# Fitting a nanobody to a Copia-like N-terminal domain

The target, a retrotransposon Copia-like N-terminal domain-containing protein from Phaseoleae, offers a chemically mixed site. Hydrophobic side chains on its helices and loops lie beside charges and amides, so a binder has to cover the greasy patches without stranding polar groups. All structures and outcomes here are computed: plausible predictions, but untested by experiment.

Target sequence: MNEITPNMESYLYLHPSESSIVALVSPALDSNNYHSWSRSMITVLSAKNKVEFVNGNAPEPLKTDRMYGAWCRCNNMVVSWIVHSVSISIRQSILWMDKVEEIWSDLKSRYS

Starting nanobody: QVQLVESGGGSVQAGGSLRLSCAASGQTSSIFIMGWFRQAPGKEREGVAALLPSDGSTYYADSVKGRFTVSLDNAKNTVYLQMNSLKPEDTALYYCAAVAVGYGGSDGSPLFNYWGQGTQVTVSA

Numbering runs sequentially along each chain, not by an antibody scheme. At the start, the binder's CDR1 covers the target helix from V79 to H84, CDR2 meets target H84, R91 and L95, the framework covers target W96, and CDR3 reaches target N76 and D98. Each step makes substitutions in the working design, the best binder so far, and is compared with it.

## Step 1

What does Y59→Q + G102→D do to the starting design?

Prediction: The pair ranks worse and is dropped. In CDR2, Y59 hydrogen-bonds to target R91 and lies against it. Glutamine trades this for contact with target S93 and W96 and a bond to the L95 backbone. In CDR3, D102 finds no stable partner, while binder F32 slips off target V83 and H84. The losses may outweigh the gains.

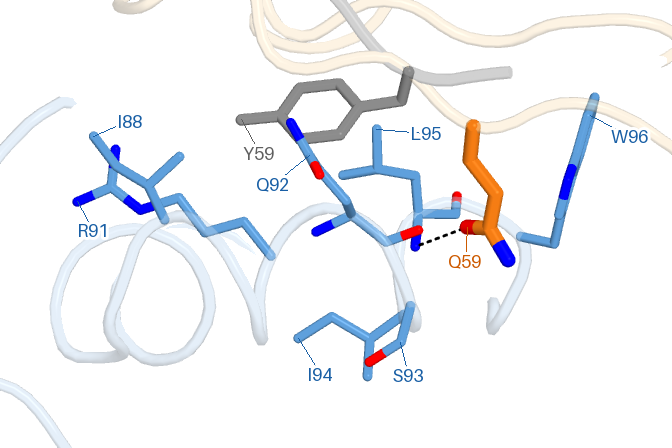
Y59→Q near target R91, L95 and W96, with the old side chain gray, the new one orange and target residues blue. Here and below, any dashes link polar atoms that lie close in one sampled model; some don't hold up in repeat predictions, and the text doesn't count them.

## Step 2

How does Y59→L + L111→I fare?

Prediction: It is far inferior by the score. L59 keeps tyrosine's packing partners but has no hydroxyl to bond with target R91. In CDR3, I111 retains the backbone bond to target N76 while losing its packing there. These modest changes do not fully explain so large a drop.

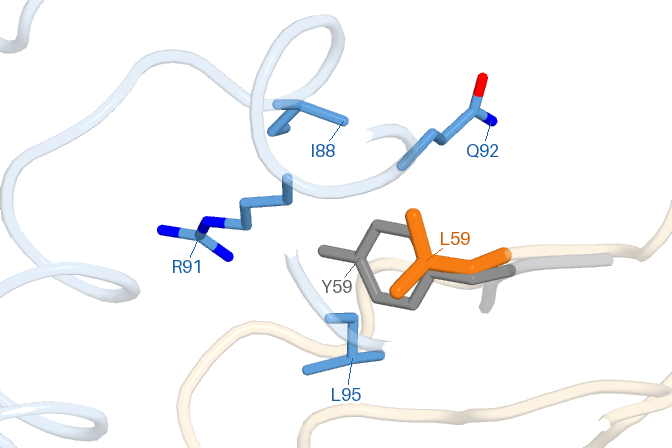
Y59→L beside target R91, Q92 and L95.

## Step 3

What follows from P110→Y in CDR3?

Prediction: The design ranks worse. Proline nestles against target W71 and D98, whereas tyrosine only grazes Y68, and binder L111 loses its packing against target N76. Proline's compact, rigid ring probably suits this turn better than a long aromatic side chain.

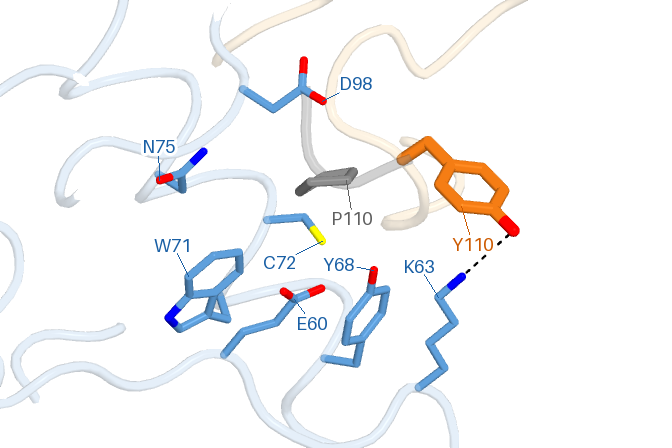
P110→Y with target Y68, W71 and D98.

## Step 4

How does CDR3 respond to G102→S?

Prediction: The ranking is essentially unchanged, and glycine stays. Both residues merely brush target R73, so the added hydroxyl seems to have little to do. Elsewhere, new contacts with target N76 accompany losses at S20, V83 and H84.

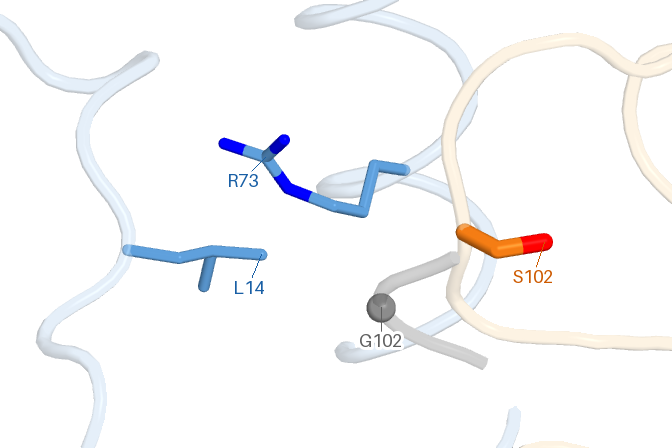
G102→S near target L14 and R73.

## Step 5

What is the effect of S54→I in CDR2?

Prediction: This variant is inferior by the score. Serine hydrogen-bonds to target H84; isoleucine cannot, and leans against target I21 instead. The new hydrophobic contact apparently fails to repay the lost bond.

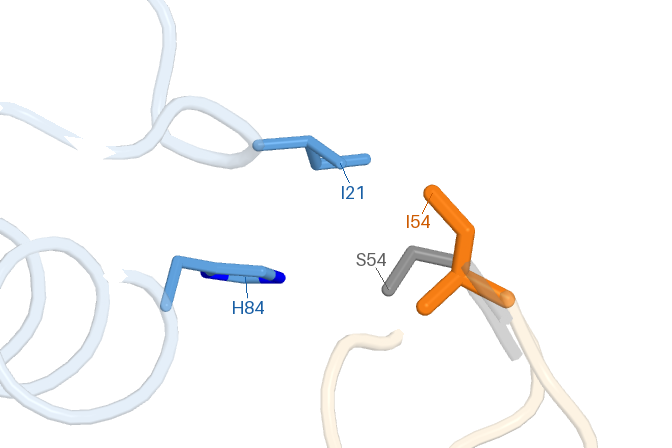
S54→I with target I21 and H84.

## Step 6

Where does G102→D + G104→S leave the design?

Prediction: It ranks level with the working design and is not kept. Both CDR3 glycines skim target R73, as do their replacements, with S104 also grazing E3. Despite its complementary charge, D102 forms no salt bridge, which suggests that it is peripheral.

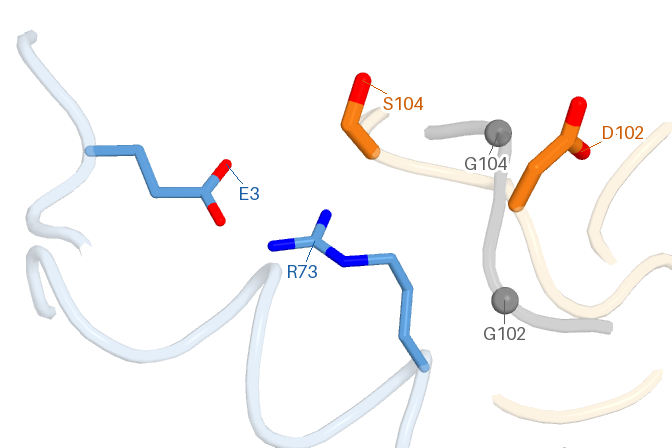
G102→D + G104→S near target E3 and R73, with the old binder laid onto the new pose.

## Step 7

What comes of V101→S in CDR3?

Prediction: Serine ranks worse. Valine rests against target S20 and M77, while serine bonds to S20 and leaves the methionine. Binder F32 also loses target V79, V83 and H84. A nonpolar side chain probably serves better here, covering M77 and perhaps steadying CDR1.

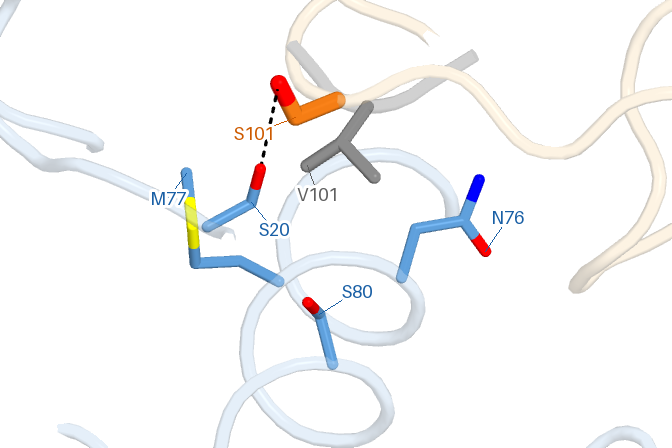
V101→S with target S20 and M77.

## Step 8

How does F32→L + V99→H compare?

Prediction: It ranks far worse. In CDR1, F32 spreads across target V79, S80, V83 and H84, but leucine leaves that helix for S20 and I21. In CDR3, H99 presses against target N76, which valine only brushes, while binder L111 loses its packing there. Losing the broad aromatic cover is a plausible cause, though histidine may share responsibility.

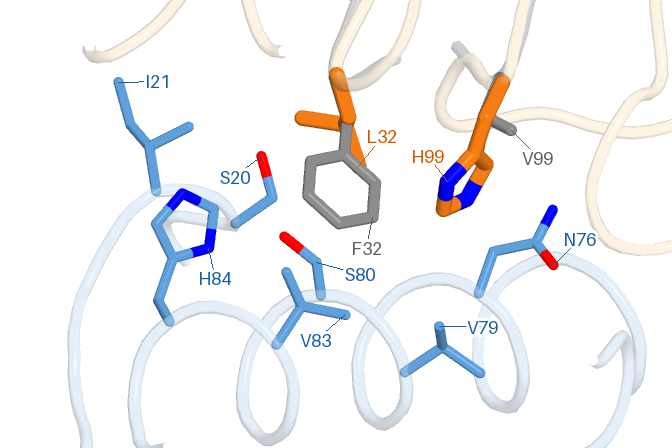
F32→L + V99→H among target S20, I21, N76, V79 and H84.

## Step 9

What does L111→Y do?

Prediction: Tyrosine is superior by the score and enters the working design. Like leucine, it contacts target V79 and D98, but it gives up packing against N76, reaches M97 and hydrogen-bonds to the L95 backbone. Binder F112 also settles against target W96. A firmer hold on this target loop may explain the gain.

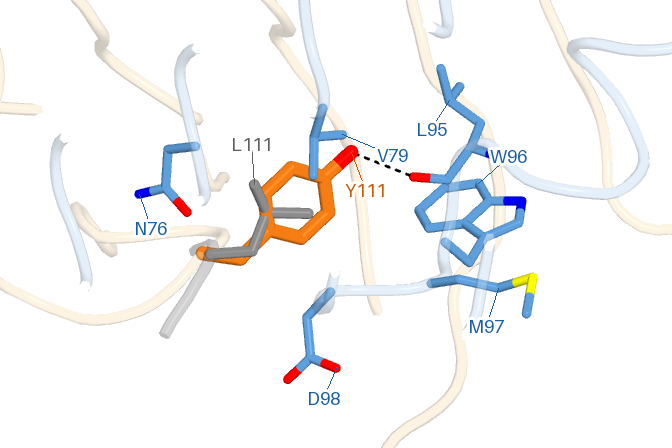
L111→Y with target V79, L95, M97 and D98.

## Step 10

With Y111 present, how does Y59→Q + G102→D fare?

Prediction: The pair ranks better, and both substitutions are carried forward. Q59 again gives up target R91 for S93 and W96, but now bonds to the backbone of both I94 and L95, a natural role for an amide. Position 102 stays marginal, shifting from target M77 toward R73. Since the same pair loses in step 1, its value evidently depends on the residue at binder position 111.

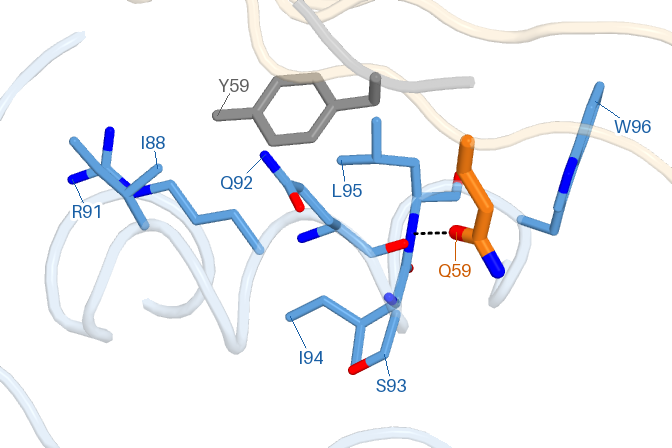
Y59→Q beside target R91, I94, L95 and W96.

## Step 11

What happens with P53→V + Y111→G?

Prediction: The result is superior by the score and becomes the working design. Neither residue at CDR2 position 53 holds a contact with the target. G111 sheds tyrosine's side-chain contacts, keeps the backbone bond to target N76 and pairs backbone to backbone with D98. Binder Y103 gains target A70 and a bond to R73, while binder P110 meets target W71. Glycine may let CDR3 seat more closely, although an indirect effect of V53 cannot be excluded.

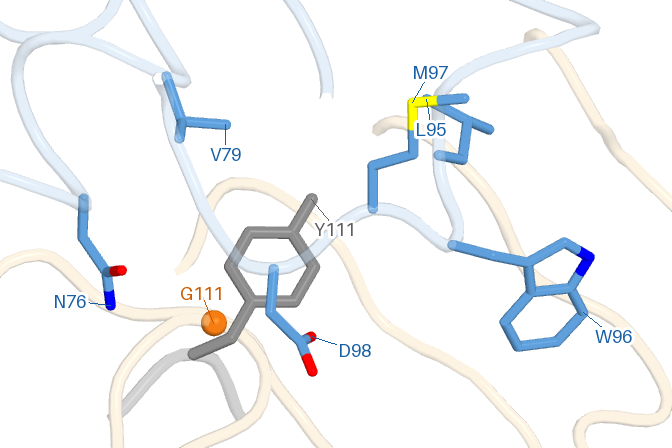
Y111→G with target N76, L95 and D98.

## Step 12

What difference does F112→Y make in CDR3?

Prediction: The two rank about equally, so phenylalanine remains. Either ring lies against target W96. Tyrosine adds hydrogen bonds to the target's L95 backbone and to D98, but these may merely offset the cost of taking polar groups out of water.

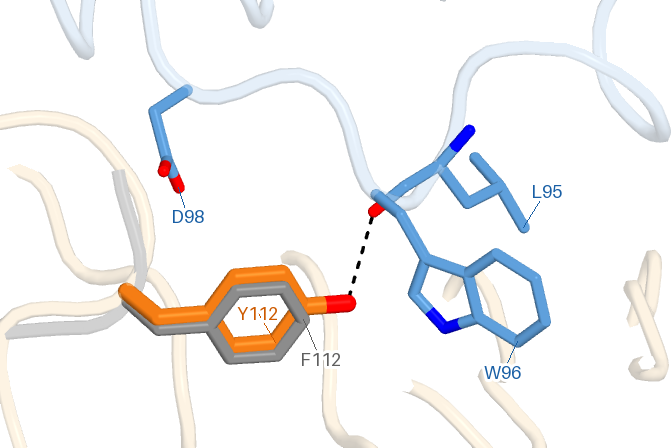
F112→Y with target L95, W96 and D98.

## Step 13

How does the design take F32→L + L52→I?

Prediction: It is far inferior by the score. L32 keeps only target S80, losing N76 and V79. In CDR2, I52 retains leucine's partners, target V83, R91 and L95, yet binder Q59 loses both bonds to the target backbone. The result echoes step 8, though isoleucine's branching might also disturb CDR2.

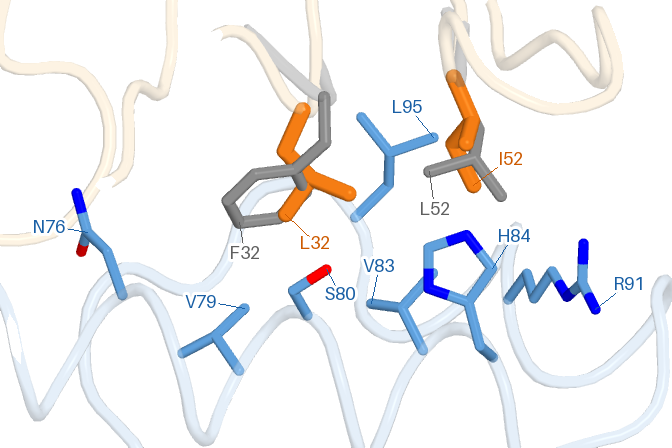
F32→L + L52→I among target V79, S80, V83, R91 and L95.

## Step 14

What results from V99→L + G111→S?

Prediction: The design ranks worse. L99 moves from target N76 to D98. S111 bonds to D98 but forfeits glycine's backbone bonds to N76 and D98. Binder Y103 and P110 also lose contacts along the target's A70–R73 stretch, suggesting that added bulk unseats CDR3.

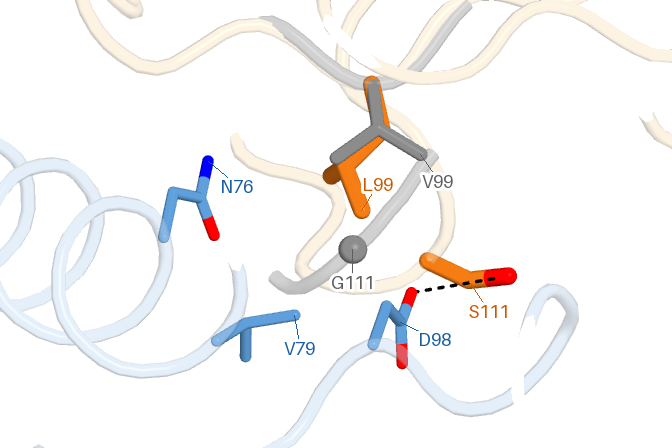
V99→L + G111→S near target N76, V79 and D98, with the old binder laid onto the new pose.

## Step 15

How does G108→R + F112→G in CDR3 compare?

Prediction: This pair is inferior by the score. G108's backbone bond to target Y68 disappears, as does F112's cover of W96, and neither replacement finds a lasting partner. Binder Y103 also leaves target A70 and R73. Either substitution could account for the decline.

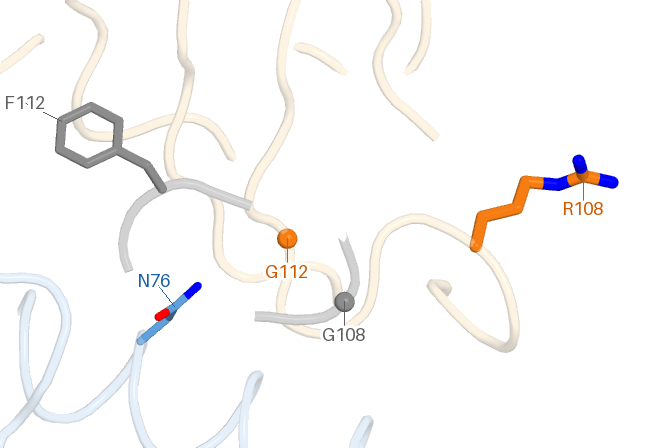
G108→R + F112→G near target N76, with the old binder laid onto the new pose.

## Step 16

What does T58→I + D102→E change?

Prediction: The score shows no real difference, and neither is adopted. CDR2 position 58 skims target Q92 and L95 with either side chain, and E102, like aspartate, only brushes R73. Binder Y103 exchanges target A70 and R73 for L14, while binder A61 gains target W96, apparently an even trade.

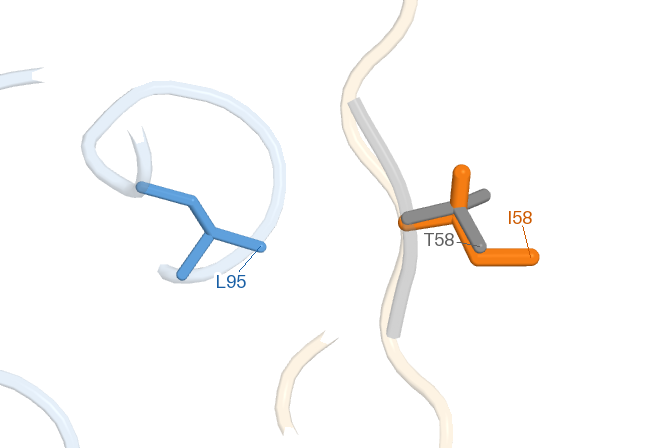
T58→I near target L95.

## Step 17

Where does D55→F + G111→N land?

Prediction: It ranks far worse. In CDR2, D55 forms a salt bridge with target R91; phenylalanine lies against R91 and H84 but offers no countercharge. N111 touches target D98 while losing both of glycine's backbone bonds. Two sets of polar anchors go at once, so their costs cannot be separated.

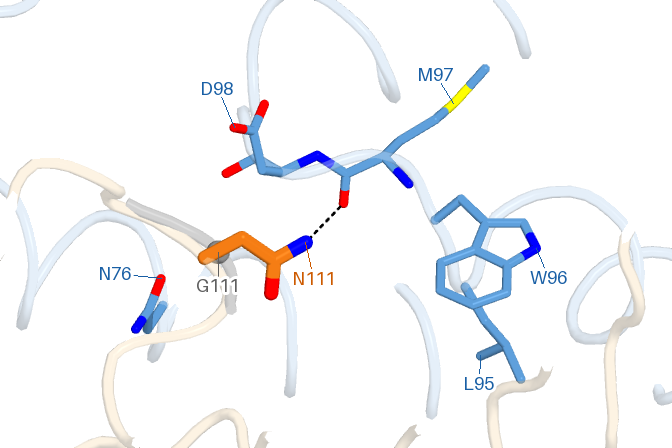
G111→N with target N76, W96 and D98.

## Step 18

What is the outcome of F32→W + V99→L?

Prediction: The variant is far inferior by the score. Tryptophan leaves target N76 but adds I21, V83 and H84, and L99 stays against N76. Meanwhile binder I33 loses target L95, and binder A100 and V101 lose target N76. The larger side chains may gain their contacts by displacing their neighbors.

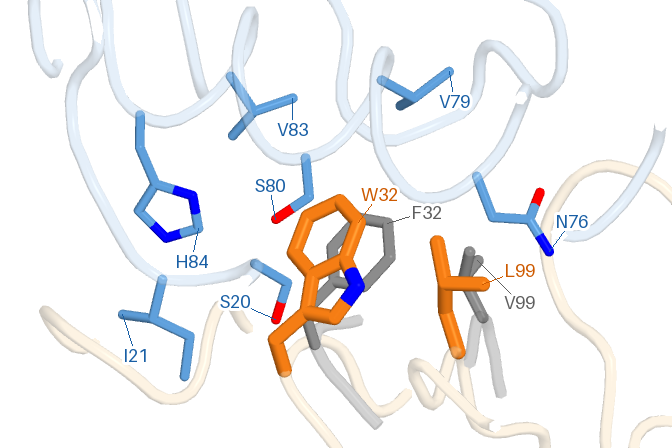
F32→W + V99→L among target I21, N76, V79, V83 and H84.

## Step 19

How does L52→Y + G108→A fare?

Prediction: It ranks on a par with the working design, which is retained. Y52 keeps target V83, R91 and L95 and adds a bond to the R91 backbone. A108 swaps a backbone bond to target Y68 for packing against Y68 and C72. Binder F32 gains contacts while binder Q59 loses some, so the changes seem to cancel.

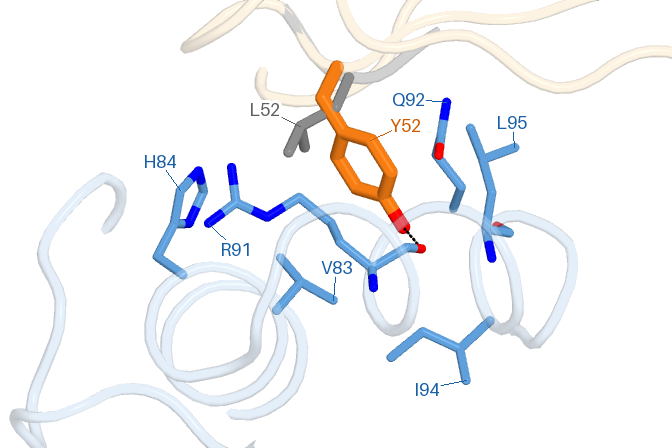
L52→Y with target V83, R91 and L95.

## What this target asks of a binder

The best design comes from step 11 and carries P53→V + Y59→Q + G102→D + L111→G. It ranks far better than the start, with a confidently predicted interface.

Final nanobody: QVQLVESGGGSVQAGGSLRLSCAASGQTSSIFIMGWFRQAPGKEREGVAALLVSDGSTQYADSVKGRFTVSLDNAKNTVYLQMNSLKPEDTALYYCAAVAVDYGGSDGSPGFNYWGQGTQVTVSA

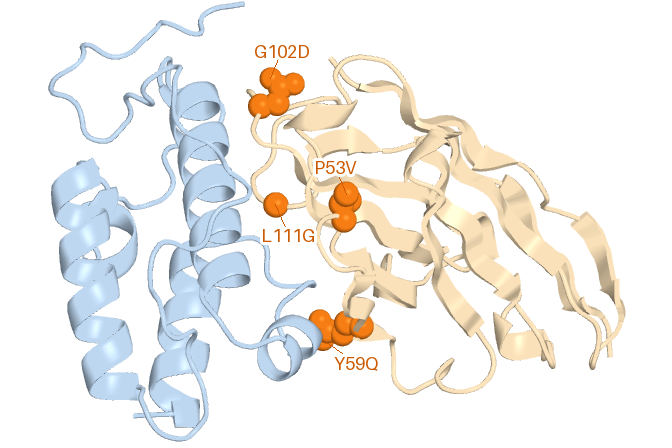
The final complex, with the target pale blue, the binder pale orange and side chains that differ from the start as orange spheres.

The predictions favor nonpolar cover for target L95 and W96, supplied by binder I33, F37, A50, L52 and F112, with tyrosine tolerated at 112. Against the target helix around V79 they favor phenylalanine at binder position 32, although its alternatives are tried only in pairs.

In CDR2 they favor specific polar partners: a small hydrogen-bonding residue at 54 for target H84, an acid at 55 for target R91 and, given a suitable residue at 111, glutamine at 59 for the target's I94–L95 backbone. In CDR3 they favor compact valines at 99 and 101 by target N76 and M77, proline at 110 against target W71, and glycine at 111 for backbone bonds to target N76 and D98. Binder positions 58, 102 and 104 appear permissive.

The changes to avoid, by these predictions, are replacing the polar anchors at 54 and 55 with hydrophobic groups, making 101 polar, resizing F32, and adding side-chain bulk that disturbs CDR3's backbone bonds.